Scientist: How does the starting antibody Fv sit on its target, the J domain of the chaperone DnaJ from Rhodopseudomonas sp.?

Target: CYYETLEVERNADDSTLKSAFRKLAMKWHPDRNPGDPQCEIKFKEINEAYEVLKDGDKRAAYDRYG

Starting design: VH: QVQLVQSGAEVKKPGASVKVSCKASGYTFTDGVIHWVRQAPGQGLEWVGWIWIFLDLTFYAQKFRGRVTMTRDTSISTAYMELSRLRSDDTAVYYCARQKDFLRSPSRALDPWGRGTLVTVSS VL: QAVLTQPPSVSGAPGQRVTISCTGSSSNIGAGFSVHWYQQLPGTAPKLLIYENNKRPSGVPDRFSGSKSGTSASLAITGLQAEDEADYYCQSMDSNLKGFVFGGGTQLTVL

Here is the predicted structure of the unmutated complex.
């Protein structure tokens, strides 16, 4: 679930989504954790979640179909 | 097409601060990461840090932490690097450069580069 | 002490092949981090020449090529031309320094 990936509620607004993404990006960014394959995996997951949830049309589709 | 236009040369005294600007065009500024790299006269390239424009998130080389601040103004598509408590060995050309493949890999290429800003620190 | 070691200078005659080495360690190239190469003509900014070990950006001639093996990388230039006279830098990431690292640079002279 993308909302669980970003550690936010399903009703999170754009400001909450951005703040959550920034916090996770600081923690998992591969440049800050070089050579850690868990960081690369996690960073890709948070990017995917944010790319969907930040876009109103993509978010609406995700909420309907998963 | 993608361009990074830097501010003009600066002459500073030891102990002062300098703020260099880098105005971007030809792409969506907020989608990018801007790096700063310096080159002392007759020397090689030294990475200073980067700023992730959208998130206002920075990452600095250990050598510069505590003296460097990277900021941006998205309304004018401009990134900044400020270096404080200058000393003579800070004399260098300071380049801004865009990260080519921002989210794909832990190692990233820089393309394009600005033409550089000479900062001279002399007493 | 550059983290990535390059020969300080290399020379060749027009039409010949030269190579420029970039020697790293297990904390950078040996950890699987990509190597990128930059050309810096006198008085100009660096220009991306090779990225992700062996890829050429648009506009870079195919006489420039890159490779990576073990803890080292190499830039090869064939059909050497006077306009290739420049400084060349390799770049990678280092897990110990947690940052971007450049080689010390190689001055290429075309005789």
């Amino acid at each position: 679930c993308y909302y669980e990936t970003l550690e936010v509620e399903r009703n999170a607004d754009d400001s909450t989504l951005k703040s959550a993404f920034r916090k996770l990006a600081m923690k998992w960014h591969p440049d800050r954790n070089p050579g850690d394959p868990q960081c690369e995996i996690k960073f890709k997951e948070i990017n995917e979640a944010y790319e969907v949830l930040k876009d109103g049309d993509k978010r609406a589709a995700y909420d309907r179909y998963g | 097409q993608v361009q990074l236009v830097q501010s003009g040369a600066e002459v500073k005294k030891p102990g002062a601060s300098v703020k260099v600007s880098c105005k971007a065009s030809g792409y969506t500024f907020t989608d990018g990461v801007i790096h700063w790299v310096r080159q002392a006269p007759g020397q090689g390239l030294e990475w200073v840090g980067w700023i992730w424009i959208f998130l206002d998130l920075t990452f600095y080389a250990q050598k510069f932490r505590g003296r460097v601040t990277m900021t941006r103004d998205t309304s004018i598509s401009t990134a900044y690097m400020e270096l404080s408590r200058l000393r003579s060995d800070d004399t260098a050309v300071y380049y801004c450069a865009r990260q080519k493949d921002f989210l794909r890999s832990p190692s990233r290429a820089l393309d394009p580069w600005g033409r550089g800003t000479l900062v001279t620190v002399s007493s | 002490q550059a983290v990535l070691t390059q020969p300080p200078s290399v020379s060749g005659a027009p039409g010949q092949r030269v190579t420029i080495s970039c020697t790293g360690s297990s904390s950078n190239i040996g950890a699987g981090f990509s190597v990128h190469w930059y050309q810096q003509l006198p008085g100009t900014a660096p220009k991306l020449l090779i990225y992700e070990n062996n890829k050429r950006p648009s506009g870079v001639p195919d006489r420039f090529s890159g490779s990576k093996s073990g803890t080292s990388a190499s830039l090869a230039i064939t059909g050497l031309q006077a306009e290739d006279e420049a400084d060349y830098y390799c770049q990678s990431m280092d897990s110990n320094l947690k940052g971007f690292v450049f080689g010390g640079g190689t001055q290429l002279t075309v005789l």

Colleague: All structures and binding effects here are computed, not measured. Numbering is sequential along each chain; H: and L: mark the antibody's heavy and light chains, and target residues have no prefix.

CDR-H2 lies across a helical face containing Phe21, Ala25 and Met26. Beside it, the target loop from His29 to Gly35 meets both chains, with Asp31 surrounded by antibody side chains. This design is our first reference.

Scientist: What does H:p.Pro106Ser + L:p.Met93Trp do?

Colleague: H:Pro106 in CDR-H3 has no stable contact, while L:Met93 in CDR-L3 rests against Asp31. The modelled interface deteriorates. The serine hydrogen-bonds to Glu40 and the tryptophan still touches Asp31, but L:Phe100 loses Asp31 and L:Phe33 loses Pro34. The larger ring may crowd its neighbours, though either substitution could be responsible.

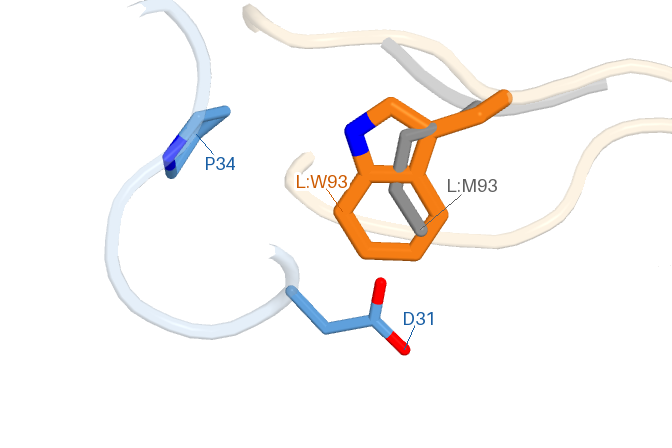
L:p.Met93Trp beside Asp31 and Pro34, with the old side chain gray, the new one orange and target residues blue. Throughout, dashed lines are the polar contacts of just the one model drawn; the description keeps to bonds found in a majority of the models.

Scientist: And H:p.Arg108Met?

Colleague: H:Arg108 in CDR-H3 forms a salt bridge with Asp31. This mutant is predicted to bind far more weakly. No reliable pose emerges, but methionine is uncharged, so the loss of that pairing is a plausible cause.

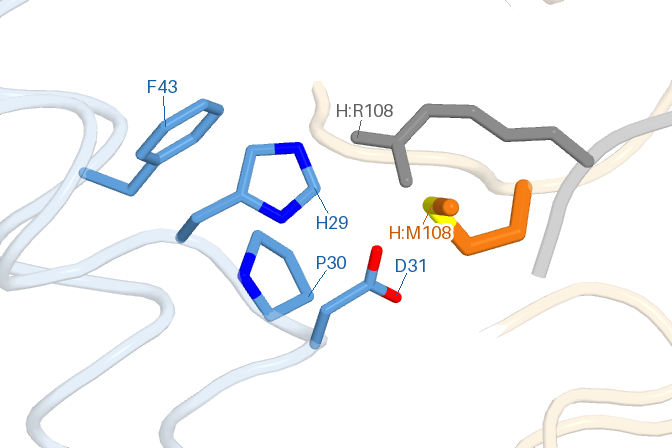
H:p.Arg108Met with His29, Pro30, Asp31 and Phe43.

Scientist: What about H:p.Arg108Tyr?

Colleague: It replaces the same partner of Asp31 and is predicted to be very harmful. The antibody's placement is again uncertain. Tyrosine can donate a hydrogen bond, so the two mutants together suggest a need for arginine's charge or reach.

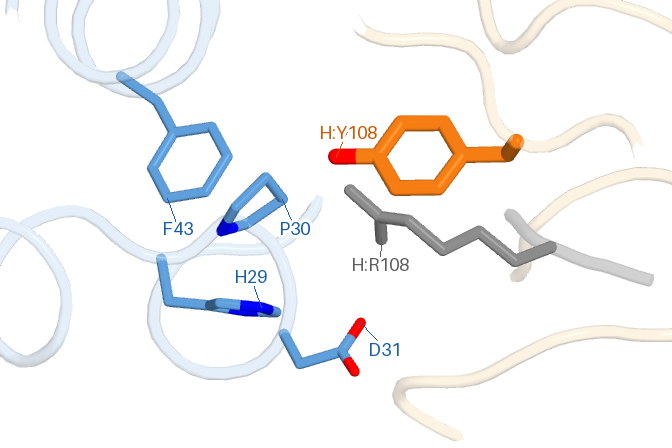
H:p.Arg108Tyr with His29, Pro30, Asp31 and Phe43.

Scientist: How does H:p.Trp52Met + H:p.Phe59Lys fare?

Colleague: Both lie in CDR-H2. H:Trp52 nestles among Phe21, Ala25, His29 and Phe43, and H:Phe59 touches Asp31 and Arg32. Weaker binding is predicted. The antibody shifts, both new side chains settle against Arg32, and H:Trp50 loses its hydrogen bond to Asp31. Methionine probably cannot cover the largely nonpolar patch as a broad ring does, but the lysine may also contribute.

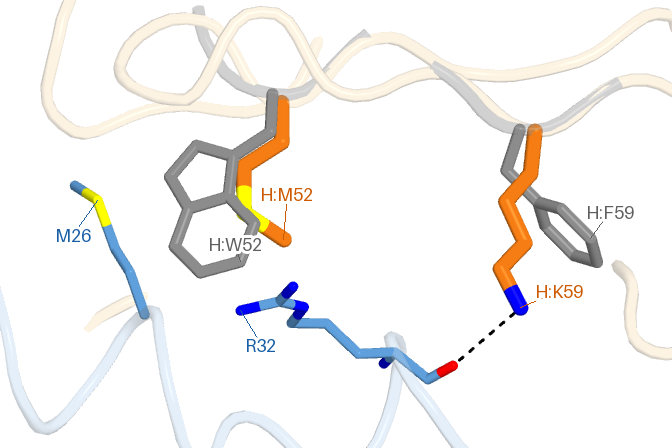
H:p.Trp52Met + H:p.Phe59Lys near Met26 and Arg32, with the old binder laid onto the new pose.

Scientist: What happens with H:p.Leu55Trp + H:p.Leu103Tyr?

Colleague: H:Leu55 in CDR-H2 lies against Lys18, Phe21 and Arg22, and its backbone hydrogen-bonds to Arg22. H:Leu103 in CDR-H3 has no lasting contact. The pair is predicted to be harmful. Larger rings might fit poorly, but without a trustworthy pose the cause stays open.

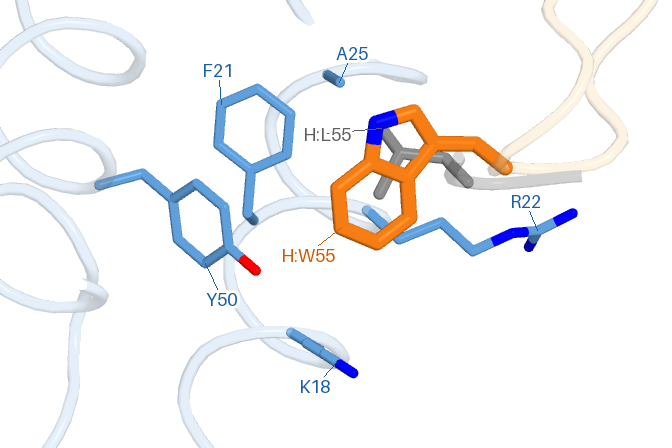
H:p.Leu55Trp with Lys18, Phe21, Arg22, Ala25 and Tyr50.

Scientist: And H:p.Gln99Arg?

Colleague: H:Gln99 in CDR-H3 makes no consistent contact. The modelled interface improves, and this mutant becomes the reference. The arginine forms a salt bridge with Asp31, while L:Phe33 gains Gly35 and L:Met93 gains Pro34. A longer, positive side chain probably helps compensate the acidic group as the antibody shields it from water.

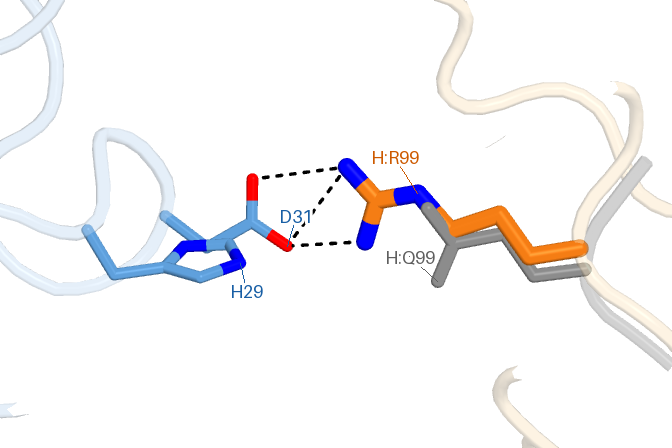
H:p.Gln99Arg beside His29 and Asp31.

Scientist: What comes of H:p.Trp52Arg + H:p.Leu103Val?

Colleague: H:Trp52 covers the patch around Phe21 and Phe43, whereas H:Leu103 only grazes Asn47 and Glu51. Binding is predicted to be much weaker. There is no dependable pose to inspect. Placing a charge on that nonpolar surface is the likelier problem, although the valine's effect is not isolated.

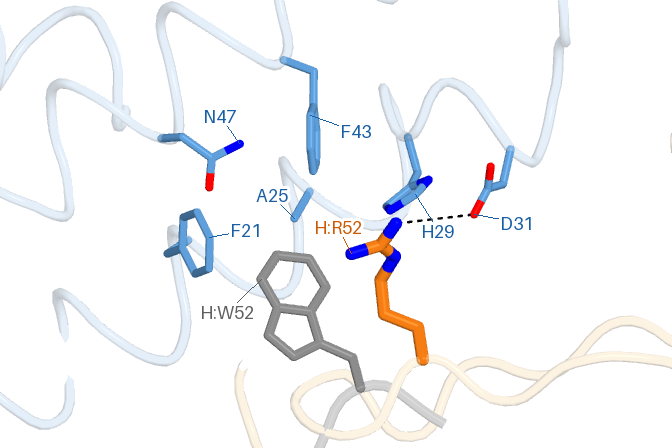
H:p.Trp52Arg with target residues including Phe21, Ala25, His29 and Phe43.

Scientist: How about H:p.Phe54Asp + H:p.Arg99Glu?

Colleague: H:Phe54 in CDR-H2 leans on Lys18 and Tyr50, and H:Arg99 pairs with Asp31. The modelled interface deteriorates sharply, leaving no well-defined arrangement. Glutamate would be expected to repel Asp31, and aspartate gives up an aromatic surface; either or both could matter.

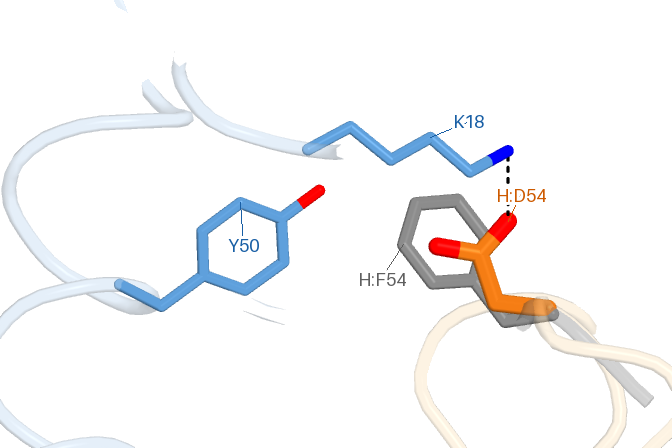
H:p.Phe54Asp with Lys18 and Tyr50.

Scientist: What does H:p.Asp56Glu do?

Colleague: H:Asp56 in CDR-H2 hydrogen-bonds to Arg22 through its backbone. The substitution is predicted to be very harmful. Glutamate only brushes Arg22, H:Phe59 loses Asp31 and Arg32, and H:Leu55 loses Lys18, despite some gains elsewhere. Since the charge is unchanged, the shorter aspartate may be supporting the shape of CDR-H2.

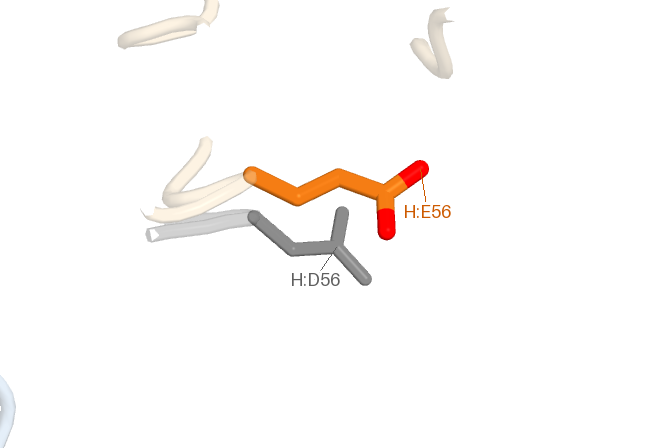
H:p.Asp56Glu, with no target residue near enough to be drawn.

Scientist: And H:p.Val33Tyr + L:p.Gly99Ala?

Colleague: Neither H:Val33 in CDR-H1 nor L:Gly99 in CDR-L3 steadily touches the target. The mutant is predicted to bind more tightly, so both substitutions join H:Arg99 in the reference. The tyrosine lies against His29 and hydrogen-bonds to it, apparently spanning a gap that valine cannot. The alanine makes no stable contact, but an indirect contribution remains possible.

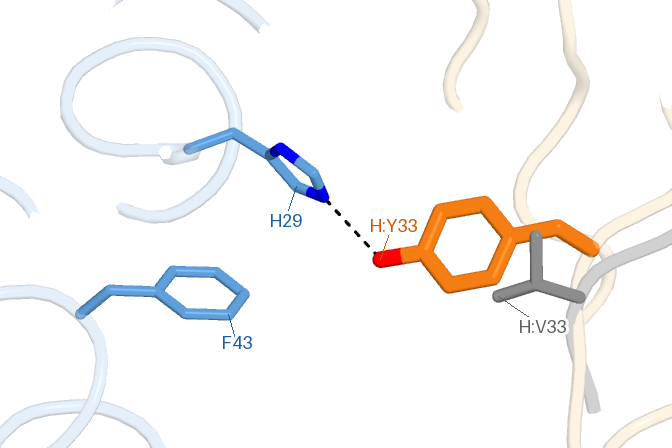
H:p.Val33Tyr beside His29 and Phe43.

Scientist: How does H:p.Trp50Thr + H:p.Phe59Glu compare?

Colleague: H:Trp50 in CDR-H2 touches His29 and Asp31 and hydrogen-bonds to the latter; H:Phe59 rests on Asp31 and Arg32. Here the modelled interface deteriorates greatly. The glutamate forms a salt bridge with Arg32, but the threonine loses touch with the target and L:Phe100 leaves Asp31. A new charge pair seemingly cannot replace the aromatic enclosure of Asp31.

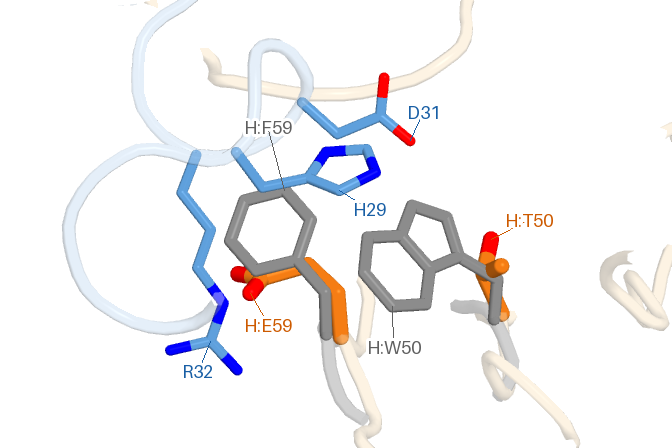
H:p.Trp50Thr + H:p.Phe59Glu with His29, Asp31 and Arg32.

Scientist: What about L:p.Met93Trp alone?

Colleague: L:Met93 now contacts Asp31 and Pro34. The mutant is predicted to bind more weakly. Tryptophan keeps both contacts, yet L:Phe33 loses Gly35 and L:Phe100 again loses Asp31. Flexible methionine probably leaves its neighbours room that the rigid ring takes away.

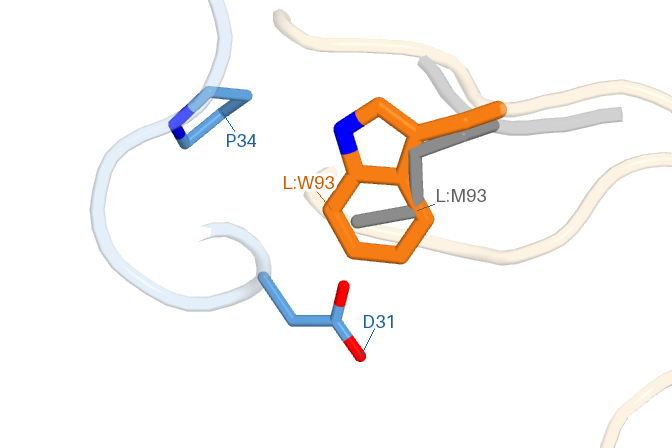
L:p.Met93Trp beside Asp31 and Pro34.

Scientist: And H:p.Arg99Met?

Colleague: H:Arg99 holds its salt bridge to Asp31 in the reference. This substitution is predicted to be harmful. Methionine scarcely reaches Asp31, though H:Phe102 gains Phe43 and H:Leu103 gains Asn47. The contacts cannot tell us whether the cost comes from the missing charge or from methionine's own fit in a polar spot.

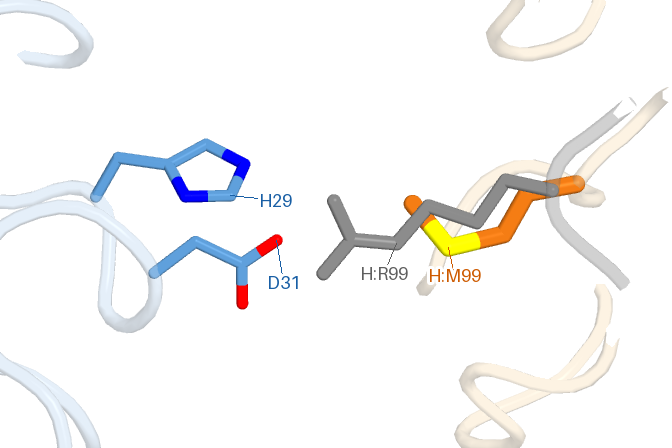
H:p.Arg99Met with His29 and Asp31.

Scientist: What happens with H:p.Arg99Ser?

Colleague: The same bridge to Asp31 is removed. The change is predicted to be harmless, with no clear gain, so the reference keeps arginine. Serine has no lasting contact, while H:Phe102 settles against Pro30 and Phe43, and H:Leu103 against Phe43. A small polar residue may let CDR-H3 compensate better than methionine does, so the bridge appears dispensable in this setting.

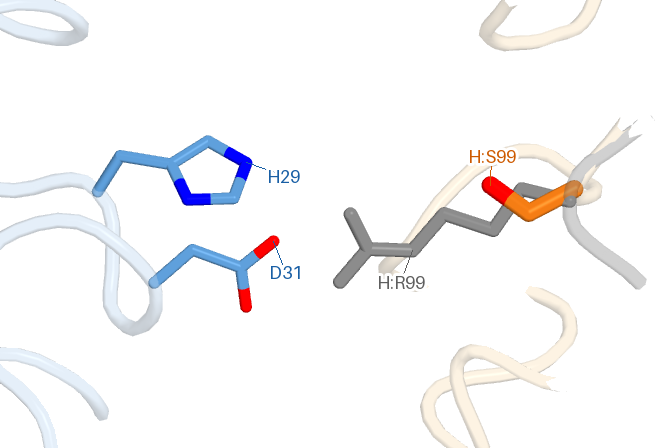
H:p.Arg99Ser with His29 and Asp31.

Scientist: How about H:p.Trp50Tyr + H:p.Thr58Ala?

Colleague: H:Trp50 engages His29 and Asp31, and H:Thr58, also in CDR-H2, hydrogen-bonds to Arg32 through its backbone. Much weaker binding is predicted. Tyrosine keeps the bond to Asp31 but misses His29, and alanine lacks the Arg32 bond. H:Trp52 also loses Phe21, and H:Phe54 and H:Leu55 lose Lys18. The pair may alter how all of CDR-H2 sits.

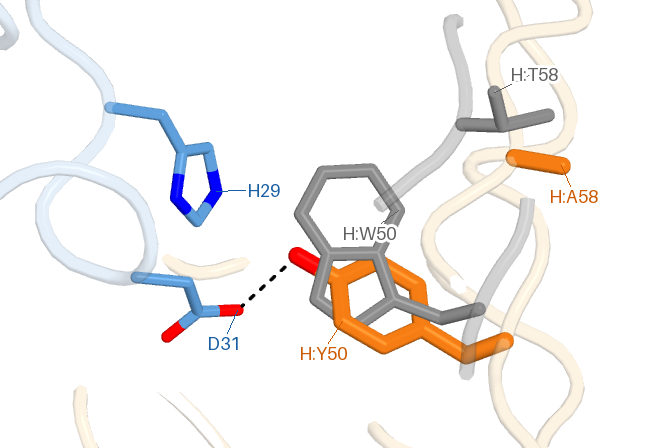
H:p.Trp50Tyr + H:p.Thr58Ala with His29 and Asp31.

Scientist: And H:p.Leu57Glu + L:p.Phe33Ser?

Colleague: H:Leu57 in CDR-H2 touches Ala25 and Met26, and L:Phe33 in CDR-L1 covers Pro34 and Gly35. The modelled interface is about as good as before, and the reference stands. The glutamate keeps Met26 and forms a salt bridge with Arg22, while the serine falls out of contact and H:Asp56 loses its bond to Arg22. Gains and losses may cancel.

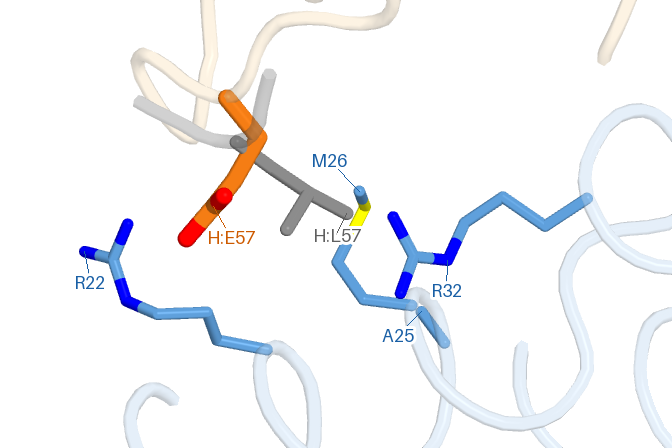
H:p.Leu57Glu with Arg22, Ala25, Met26 and Arg32.

Scientist: Which design comes out best?

Colleague: The one carrying H:p.Val33Tyr + H:p.Gln99Arg + L:p.Gly99Ala. It is predicted to bind far more tightly than the start, with a confidently modelled interface.

Its sequence: VH: QVQLVQSGAEVKKPGASVKVSCKASGYTFTDGYIHWVRQAPGQGLEWVGWIWIFLDLTFYAQKFRGRVTMTRDTSISTAYMELSRLRSDDTAVYYCARRKDFLRSPSRALDPWGRGTLVTVSS VL: QAVLTQPPSVSGAPGQRVTISCTGSSSNIGAGFSVHWYQQLPGTAPKLLIYENNKRPSGVPDRFSGSKSGTSASLAITGLQAEDEADYYCQSMDSNLKAFVFGGGTQLTVL

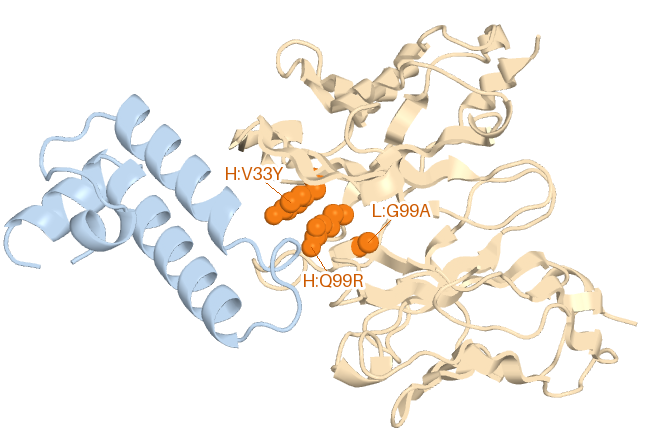
The whole final complex, with the target pale blue, the binder pale orange and side chains that differ from the start as orange spheres.

Scientist: So what does this target want from a binder?

Colleague: At the target loop, the predictions favor surrounding Asp31 with positive charge and hydrogen-bond donors, notably H:Arg108 and H:Trp50. H:Arg99 suits it too, although serine does about as well there. H:Tyr33, gained together with L:Ala99, offers His29 a ring and a hydrogen bond, while H:Phe59 and a flexible L:Met93 complete the enclosure.

On the helical face, they favor aromatic H:Trp52 and H:Phe54, moderately sized nonpolar H:Leu55, and short H:Asp56. H:Leu57 and L:Phe33 tolerate polar replacements, at least together.

They argue against removing the charge of H:Arg108, lengthening H:Asp56, putting methionine in place of H:Arg99 or enlarging L:Met93. Paired substitutions also caution against an acid facing Asp31 and against trading the CDR-H2 rings for smaller or charged side chains.